# Nanobody variants against a pyridoxamine 5'-phosphate oxidase domain protein

The target is the pyridoxamine 5'-phosphate oxidase putative domain-containing protein from Pseudomonadota.

Target sequence: MISDQVYNVLTNGVGHIGCASSSLKPFHADALGICCDQARGTIVCCLNKETNKLFIENLEIGSRVSLFVGVISHEAYNLKGAVTDLRDVTNDEIQVCDDLRNKMYSFYDELGIPKNLADRYWLKPTDLAVVFSVDKVFVQTPGPDAGKEI

Starting nanobody (VHH), numbered sequentially along the chain: QLQLVESGGGLVQAGGSLRLSCTASGFALVMGWFRQGPGKEREFVASIGYDGGTIYYADSVKGRFTISRDNAKNTLYLQMNSLKSEDTAVYYCAADLFGPIALARLEFAYDYWGKGTRVTVSS

Backbone model:
């Protein structure tokens, strides 16, 4: 279901997940980490509840979501699907988010970005899992293939 | 909080040039320019990554506009040449402290925005 190229971006990238309410207004949340069952095409998007309250209030089982995920250097995808579960994160999922944060902090340190600025994004409890089943994947990487379904 | 202040907007005749500047109060991993023309949705113009070499342009400005940044001064630039009346807009500086450059054409990826500077291109 999910290709190795997309899987690599999901596990090493930074994501933003969006939904539209019944009024068609968009809501978005920053992902603290993403887990993927590649064979089943299931995505777990891990969030902090407190900082994403508006997004969560407009989300329910069956909601259509779009996950935009990309690695810092270039490659990005848009994964769309329907929410199948809203639940507390597992310890393994928390570890995925911690590993991503550590990788990103190492990268920011190389660039001279002060840790206190990075903390604003990353230093949040990981507490909610938004689980969705992927039914479409689009290229978000800028270039001639941008917007192409794969 | 990161603050962004644009300058350099003004009235210019078609075919002319302007250089916009955006001074940031601190470092940002990705910076970009957006614009909103009369009666239009805000649209992406250009973005530039931390290394100054990863750059994306909207098709409508490619070849005419040049984005650049000076990381020592935390300043973003947009050199606009061969200006057309359809370039008339309020130009907004935007910054994303943490995210990937590949998402930088997407408005919702940016956390910080300037108040904008108006560019008017007369016939």
């Amino acid at each position: 279901m999910i290709s190795d190229q997309v899987y690599n971006v999901l596990t090493n990238g930074v994501g933003h997940i969006g939904c539209a309410s019944s009024s068609l207004k968009p809501f978005h949340a920053d992902a603290l980490g993403i887990c993927c069952d590649q064979a089943r095409g299931t995505i777990v998007c891990c969030l902090n509840k407190e900082t994403n309250k508006l997004f969560i209030e407009n989300l329910e089982i069956g909601s259509r979501v779009s996950l935009f995920v990309g690695v810092i250097s270039h490659e990005a995808y848009n994964l769309k699907g329907a929410v199948t579960d809203l639940r507390d994160v597992t310890n393994d999922e928390i570890q995925v988010c911690d590993d991503l944060r550590n990788k990103m902090y190492s990268f920011y340190d190389e660039l001279g970005i002060p840790k206190n600025l990075a903390d604003r994004y990353w230093l949040k409890p990981t507490d909610l899992a938004v689980v969705f089943s992927v039914d479409k994947v689009f290229v978000q990487t800028p270039g001639p293939d941008a917007g192409k379904e794969i | 909080q990161l603050q962004l202040v644009e300058s350099g907007g003004g009235l210019v005749q078609a075919g002319g040039s302007l250089r916009l500047s955006c001074t940031a109060s601190g470092f940002a991993l990705v910076m970009g320019w957006f614009r909103q023309g009369p009666g239009k949705e805000r649209e992406f113009v250009a973005s530039i990554g931390y290394d100054g070499g990863t750059i994306y342009y909207a098709d409508s400005v490619k070849g005419r506009f040049t984005i650049s940044r000076d990381n020592a001064k935390n300043t973003l630039y947009l050199q606009m040449n061969s200006l057309k009346s359809e370039d008339t807009a309020v130009y907004y500086c935007a910054a994303d402290l943490f995210g990937p450059i590949a998402l930088a054409r997407l408005e919702f990826a940016y956390d910080y925005w300037g108040k904008g500077t108006r560019v008017t291109v007369s016939s």

All structures and binding effects here are predictions from modelled interfaces, not measurements.

## 1. P100N

Put simply, P100N is predicted to make the binder stick less tightly. Binder Pro100 rests against target Val14, Gly70, Val71 and Ile72, whereas the asparagine variant cannot be placed reliably. Losing a rigid, nonpolar ring from this patch may be the cost. The starting design remains the incumbent.

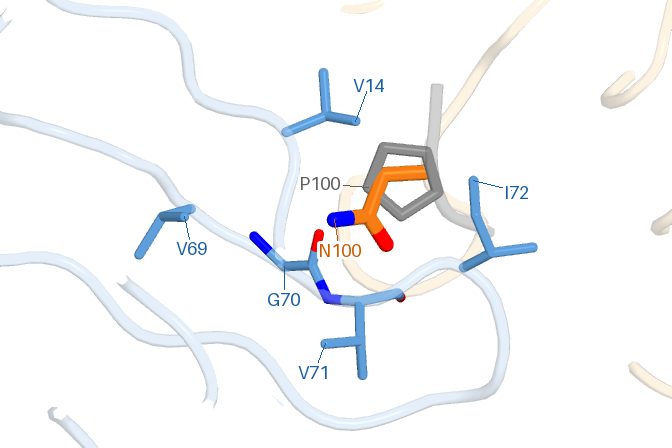
P100N laid onto the earlier pose near target Val14, Gly70 and Ile72, with the old side chain gray, the new one orange and target residues blue. Here and below, any dashes link polar atoms that lie close in one sampled model; some don't hold up in repeat predictions, and the text doesn't count them.

## 2. F98Y/G99W

Compared with the incumbent, F98Y/G99W is predicted to roughly preserve affinity. Binder Phe98 lies against target Tyr108, Leu117, Ala118 and Tyr121, while binder Gly99 grazes Ile72. The variant's pose is uncertain, so contacts cannot explain how the extra bulk is tolerated. Neither substitution is kept.

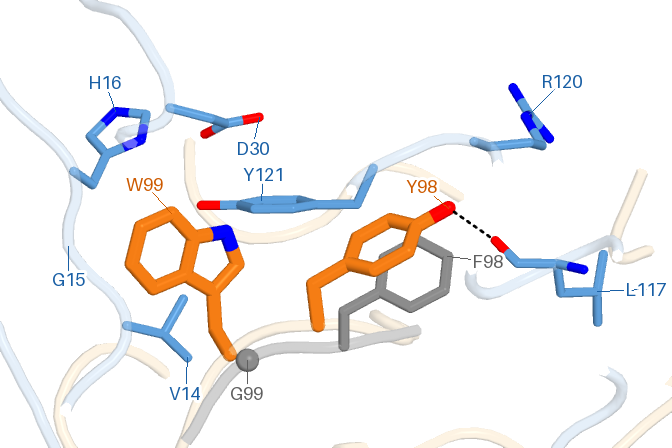
F98Y/G99W near target Val14, His16, Leu117 and Tyr121.

## 3. L106D/F108G

As a result of L106D/F108G, predicted affinity drops. Binder Leu106 and Phe108 both touch target Phe68, and Phe108 also reaches His16 and His28. No dependable pose emerges for the variant. Adding a charge while removing a ring probably spoils this aromatic patch, and the incumbent stands.

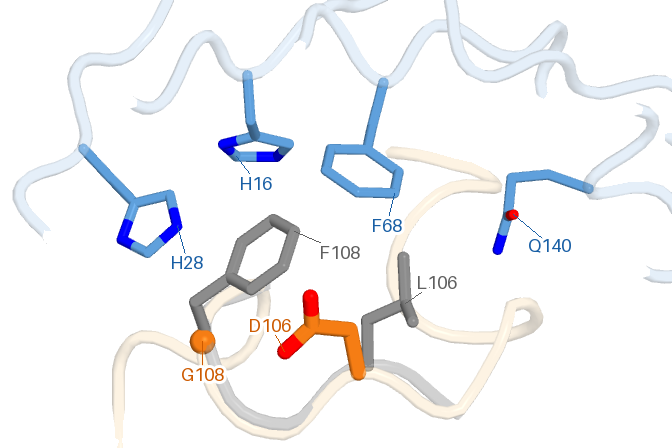
L106D/F108G laid onto the earlier pose near target His16, His28 and Phe68.

## 4. P100N/A109L

Basically, P100N/A109L pushes predicted binding upward. Binder Asn100 trades proline's broad packing for a hydrogen bond to the target's Gly70 backbone. Leu109 reaches target His16, where alanine had no lasting contact. Since P100N alone is unfavorable, the leucine appears to tip the balance, perhaps by steadying the loop. This variant becomes the incumbent.

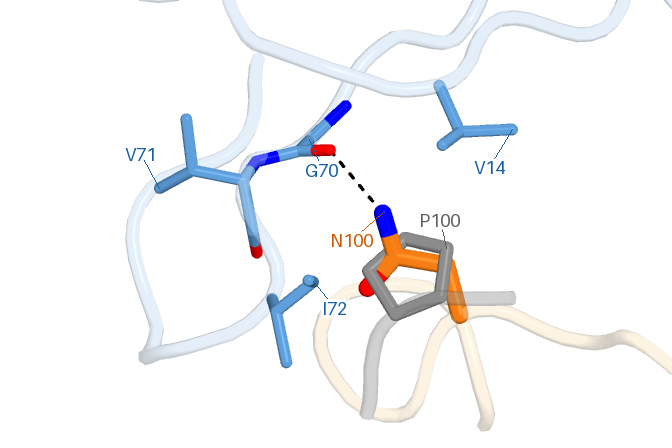
P100N near target Val14, Gly70, Val71 and Ile72.

## 5. D96R/R105Y

Our model estimates that D96R/R105Y boosts binding. Binder Asp96 has no stable partner, but Arg96 forms a salt bridge with target Asp30. Tyr105 retains arginine's contact with target Pro142 and adds hydrogen bonds to Gln140, including its backbone. Either substitution could drive the gain, and both are carried forward.

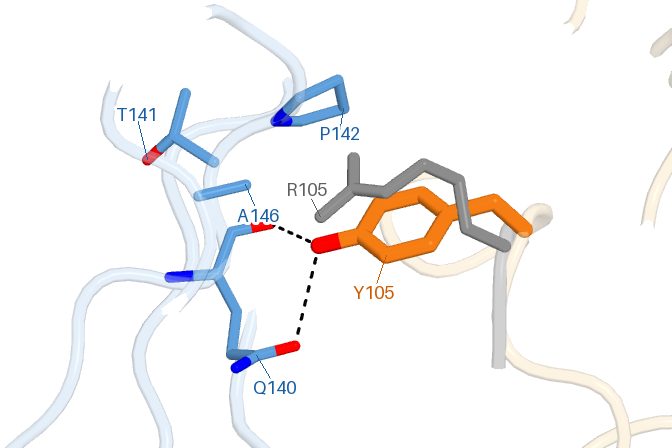
R105Y near target Gln140, Thr141 and Pro142.

## 6. F27I/N100D

Put simply, F27I/N100D is expected to make the binder stick far less tightly. In the incumbent, Phe27 covers target Ile113 and Leu117, and Asn100 now leans on target Val14. The variant lacks a reliable pose and is dropped. The lost ring, a charge beside nonpolar Val14, or both may be responsible.

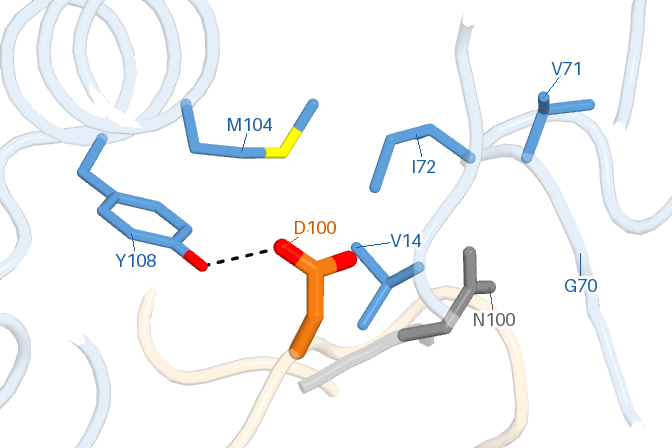
N100D near target Val14, Gly70 and Ile72.

## 7. N100P/I101P

Relative to the incumbent, N100P/I101P is predicted to reduce affinity sharply. Binder residue 100 still touches target Val14, while residue 101 loses only glancing contacts with Ile72 and His74. These small changes hardly explain the result, though consecutive prolines may strain the loop. The incumbent stays.

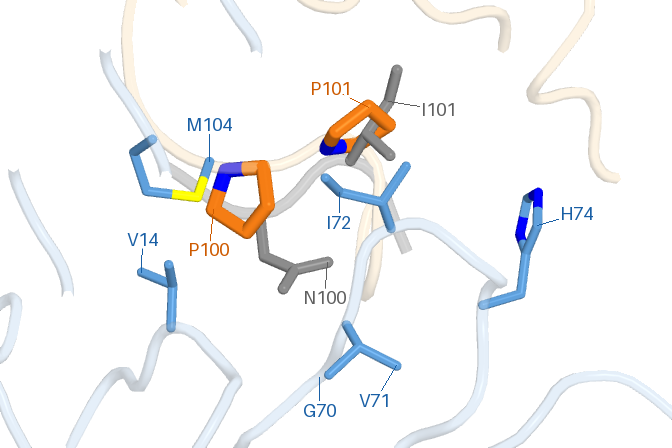
N100P/I101P near target Val14, Ile72 and His74.

## 8. Y105P

As a result of Y105P, much predicted affinity is lost. Proline gives up binder Tyr105's hydrogen bonds to target Gln140 and only brushes Pro142. This target loop seems to suit a long side chain that can both pack and hydrogen-bond, and proline may also distort the binder's backbone. Tyr105 is retained.

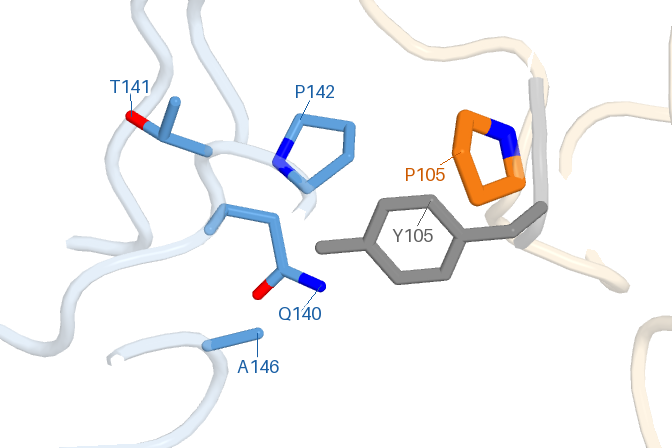
Y105P near target Gln140, Thr141 and Pro142.

## 9. A102Q

Basically, A102Q pushes computed binding downward. Binder Ala102 touches target His74, and glutamine extends that contact to Gly70, Val71 and Ile72. Elsewhere, binder Asp51 loses target Leu111 and binder Leu103 loses Ala76. The larger side chain may crowd the site, and it is not kept.

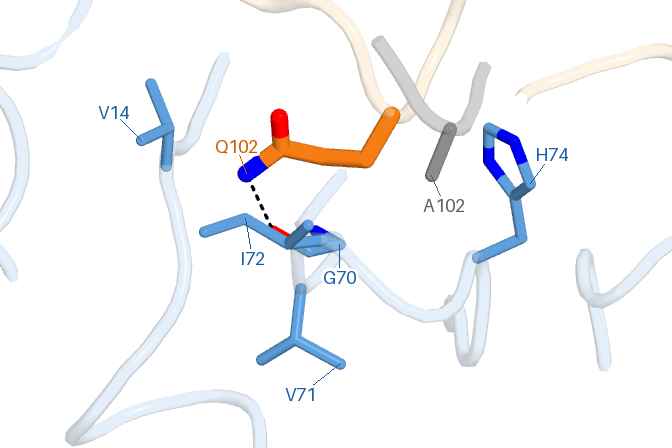
A102Q near target Gly70, Val71, Ile72 and His74.

## 10. D51H/A102L

Our model estimates that D51H/A102L diminishes binding. Binder His51 keeps aspartate's contact with target Leu111 and adds Gly112, while Leu102 leaves target His74 for Val14, Val71 and Ile72. The binder shifts, forming some new contacts but separating its Phe27 from target Ile113 and its Phe98 from Tyr108. Bulk at 102 is again a plausible cause, although His51 may contribute. Both are discarded.

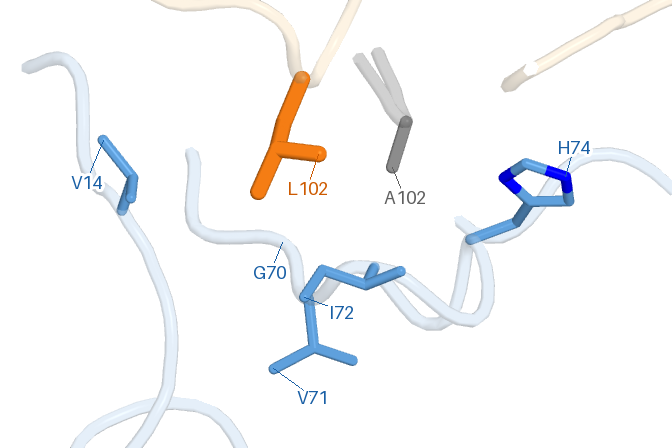
A102L near target Val14, Val71, Ile72 and His74.

## 11. G99E

Put simply, G99E is predicted to loosen the binder's grip greatly. Binder Gly99 lightly touches target Val14, Met104, Tyr108 and Tyr121, and the glutamate variant has no trustworthy pose. Tryptophan is tolerated here in variant 2, albeit alongside F98Y in an earlier design, so charge in nonpolar surroundings is a likelier problem than size alone. Gly99 stays.

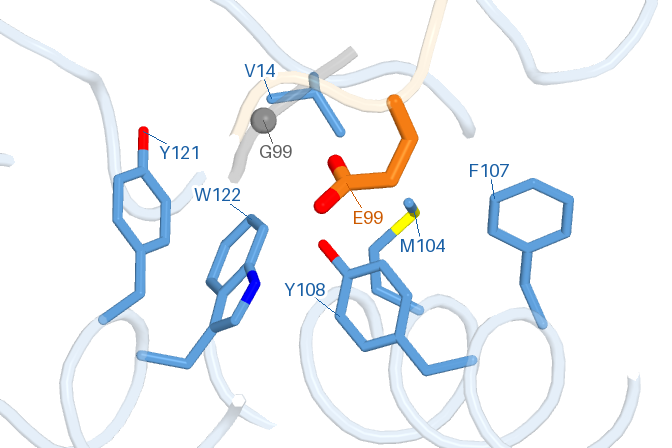
G99E laid onto the earlier pose near target Val14, Met104, Tyr108 and Tyr121.

## 12. R96I/L109A

Against the incumbent, R96I/L109A is predicted to reduce affinity. The binder loses both Arg96's salt bridge to target Asp30 and Leu109's packing against His16, and neither replacement finds a steady partner. A new hydrogen bond from binder Asn100 to the target's Phe68 backbone apparently cannot compensate. The incumbent is unchanged.

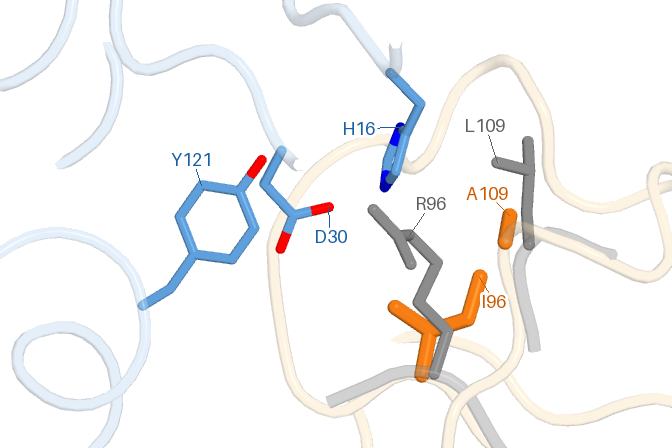
R96I/L109A near target His16, Asp30 and Tyr121.

## 13. F98R

As a result of F98R, modelled affinity falls steeply. Binder Phe98 nestles among target Tyr108, Ile113, Leu117, Ala118 and Tyr121, mostly helical residues. The arginine variant cannot be positioned with confidence, but a charged group is presumably a poor match for this hydrophobic pocket. Phe98 is retained.

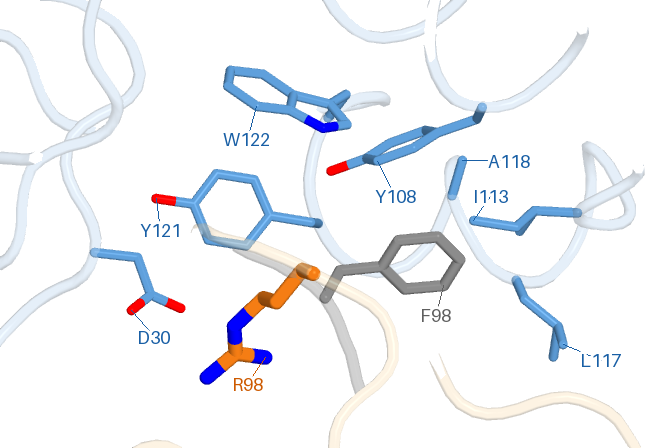
F98R near target Tyr108, Ile113, Leu117 and Tyr121.

## 14. A104G

Basically, A104G pushes predicted binding strongly upward. Neither alanine nor glycine at binder position 104 holds a target contact, so the effect looks indirect. Binder Ile55 gains a backbone hydrogen bond to target His74, Ala102 reaches target Val71, and Leu103 trades target Ala76 for Gly70. His74 meanwhile loses its contact with binder Thr54 and its hydrogen bond to Tyr56. Glycine may let the loop settle more comfortably. This variant becomes the incumbent.

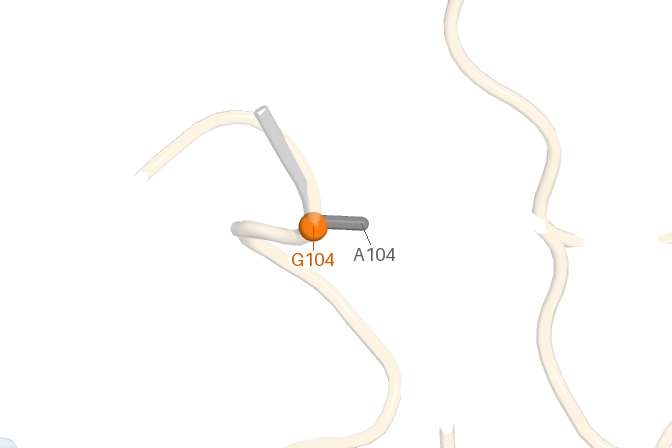
A104G, with no target residue close enough to be drawn.

## 15. L109Q

Our model estimates that L109Q weakens binding. Glutamine still touches target His16, but binder Ile55 loses its hydrogen bond to target His74, and binder Ala102 parts from Val71. A nonpolar side chain at 109 may seat the binder better, and Leu109 stays.

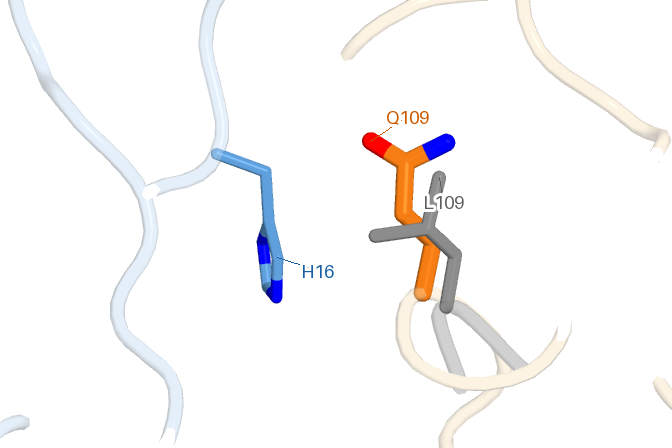
L109Q beside target His16.

## 16. L103F

Put simply, L103F is expected to make the binder hold on far less tightly. Binder Leu103 lies along the target strand at Phe68, Val69 and Gly70. Phenylalanine adds Ala76 and Gln140, but binder Ile55 loses its bond to His74, Ala102 its contact with Val71, and Tyr105 its packing against Gln140. The ring probably wedges neighboring contacts apart, and it is rejected.

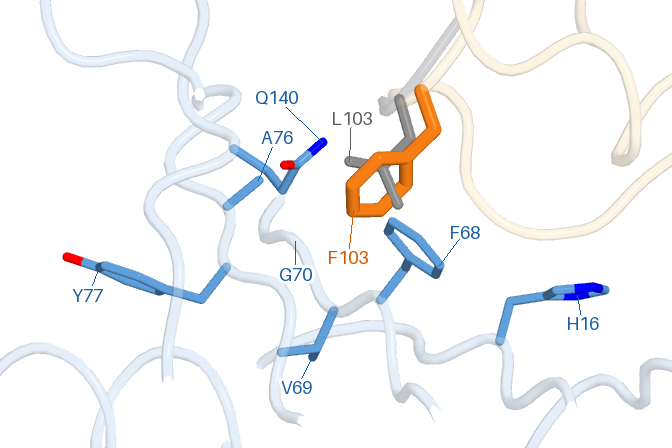
L103F near target Phe68, Val69, Gly70, Ala76 and Gln140.

## 17. A28S

Compared with the incumbent, A28S is predicted to enhance affinity. Binder residue 28 has no persistent target contact before or after, so the contacts do not explain the gain. Ser28 is carried forward.

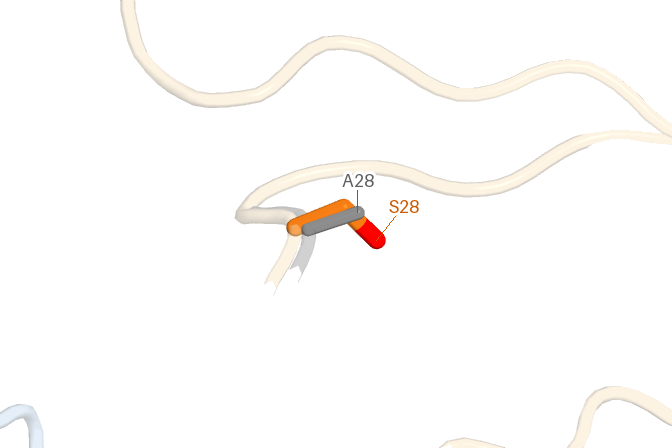
A28S, with no target residue near enough to be shown.

## 18. Y56S/L109E

As a result of Y56S/L109E, a great deal of predicted affinity is lost. Serine gives up binder Tyr56's packing against target His74 and Pro142. Glu109 stays on target His16 and adds a hydrogen bond, but the binder moves, rearranging its contacts around target Leu111, Ile113 and Leu117. The missing ring or the new charge could be responsible, and neither substitution is kept.

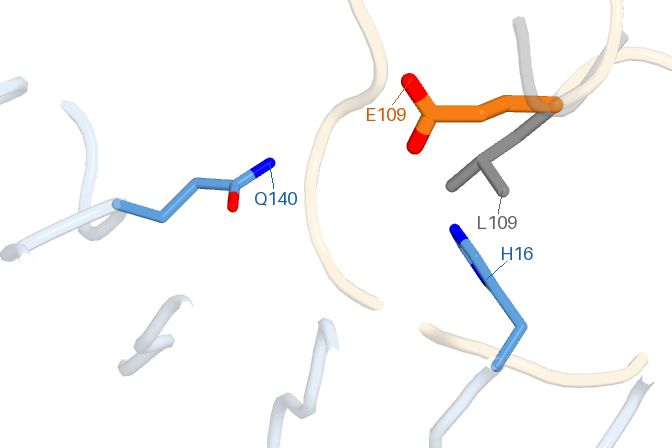
L109E near target His16 and Gln140.

## Best design and target preferences

The best design is variant 17, which carries A28S/D96R/P100N/A104G/R105Y/A109L. It has a confidently modelled interface and is predicted to bind far better than the starting nanobody.

Final sequence: QLQLVESGGGLVQAGGSLRLSCTASGFSLVMGWFRQGPGKEREFVASIGYDGGTIYYADSVKGRFTISRDNAKNTLYLQMNSLKSEDTAVYYCAARLFGNIALGYLEFLYDYWGKGTRVTVSS

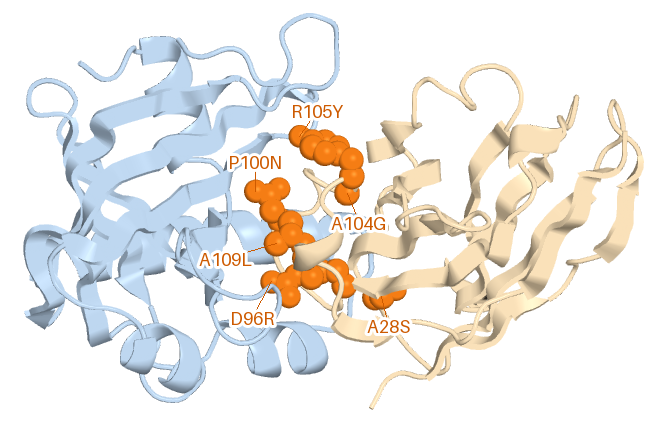
The final complex, with the target pale blue, the binder pale orange and side chains that differ from the start as orange spheres.

The predictions favor a largely hydrophobic interface. Binder Phe98 fills the pocket beside target Tyr108 and Tyr121, while binder Phe27 and Tyr50 cover the patch around Ile113. Binder Leu103, Leu106 and Phe108 gather on target Phe68. An aromatic residue at binder position 56 spans target His74 and Pro142, and leucine at 109 suits target His16.

The favored polar residues have specific partners: binder Arg96 pairs with target Asp30, Tyr105 bonds to the target's Gln140 backbone, and Asn100 bonds to the target backbone at Val14 and Gly70. Asn100 appears in an improved design only alongside Leu109. Small binder residues fare best at 102 (alanine) and 104 (glycine), and serine at 28 helps for reasons that remain unclear.

The predictions argue against arginine at binder position 98, glutamate at 99, extra bulk at 102 or 103, proline at 105 and polar replacements at 109. Aspartate at 100 and prolines at 100 and 101 are also suspect, though that evidence comes from paired substitutions. Touching more of the target is not favored when it displaces contacts that already fit.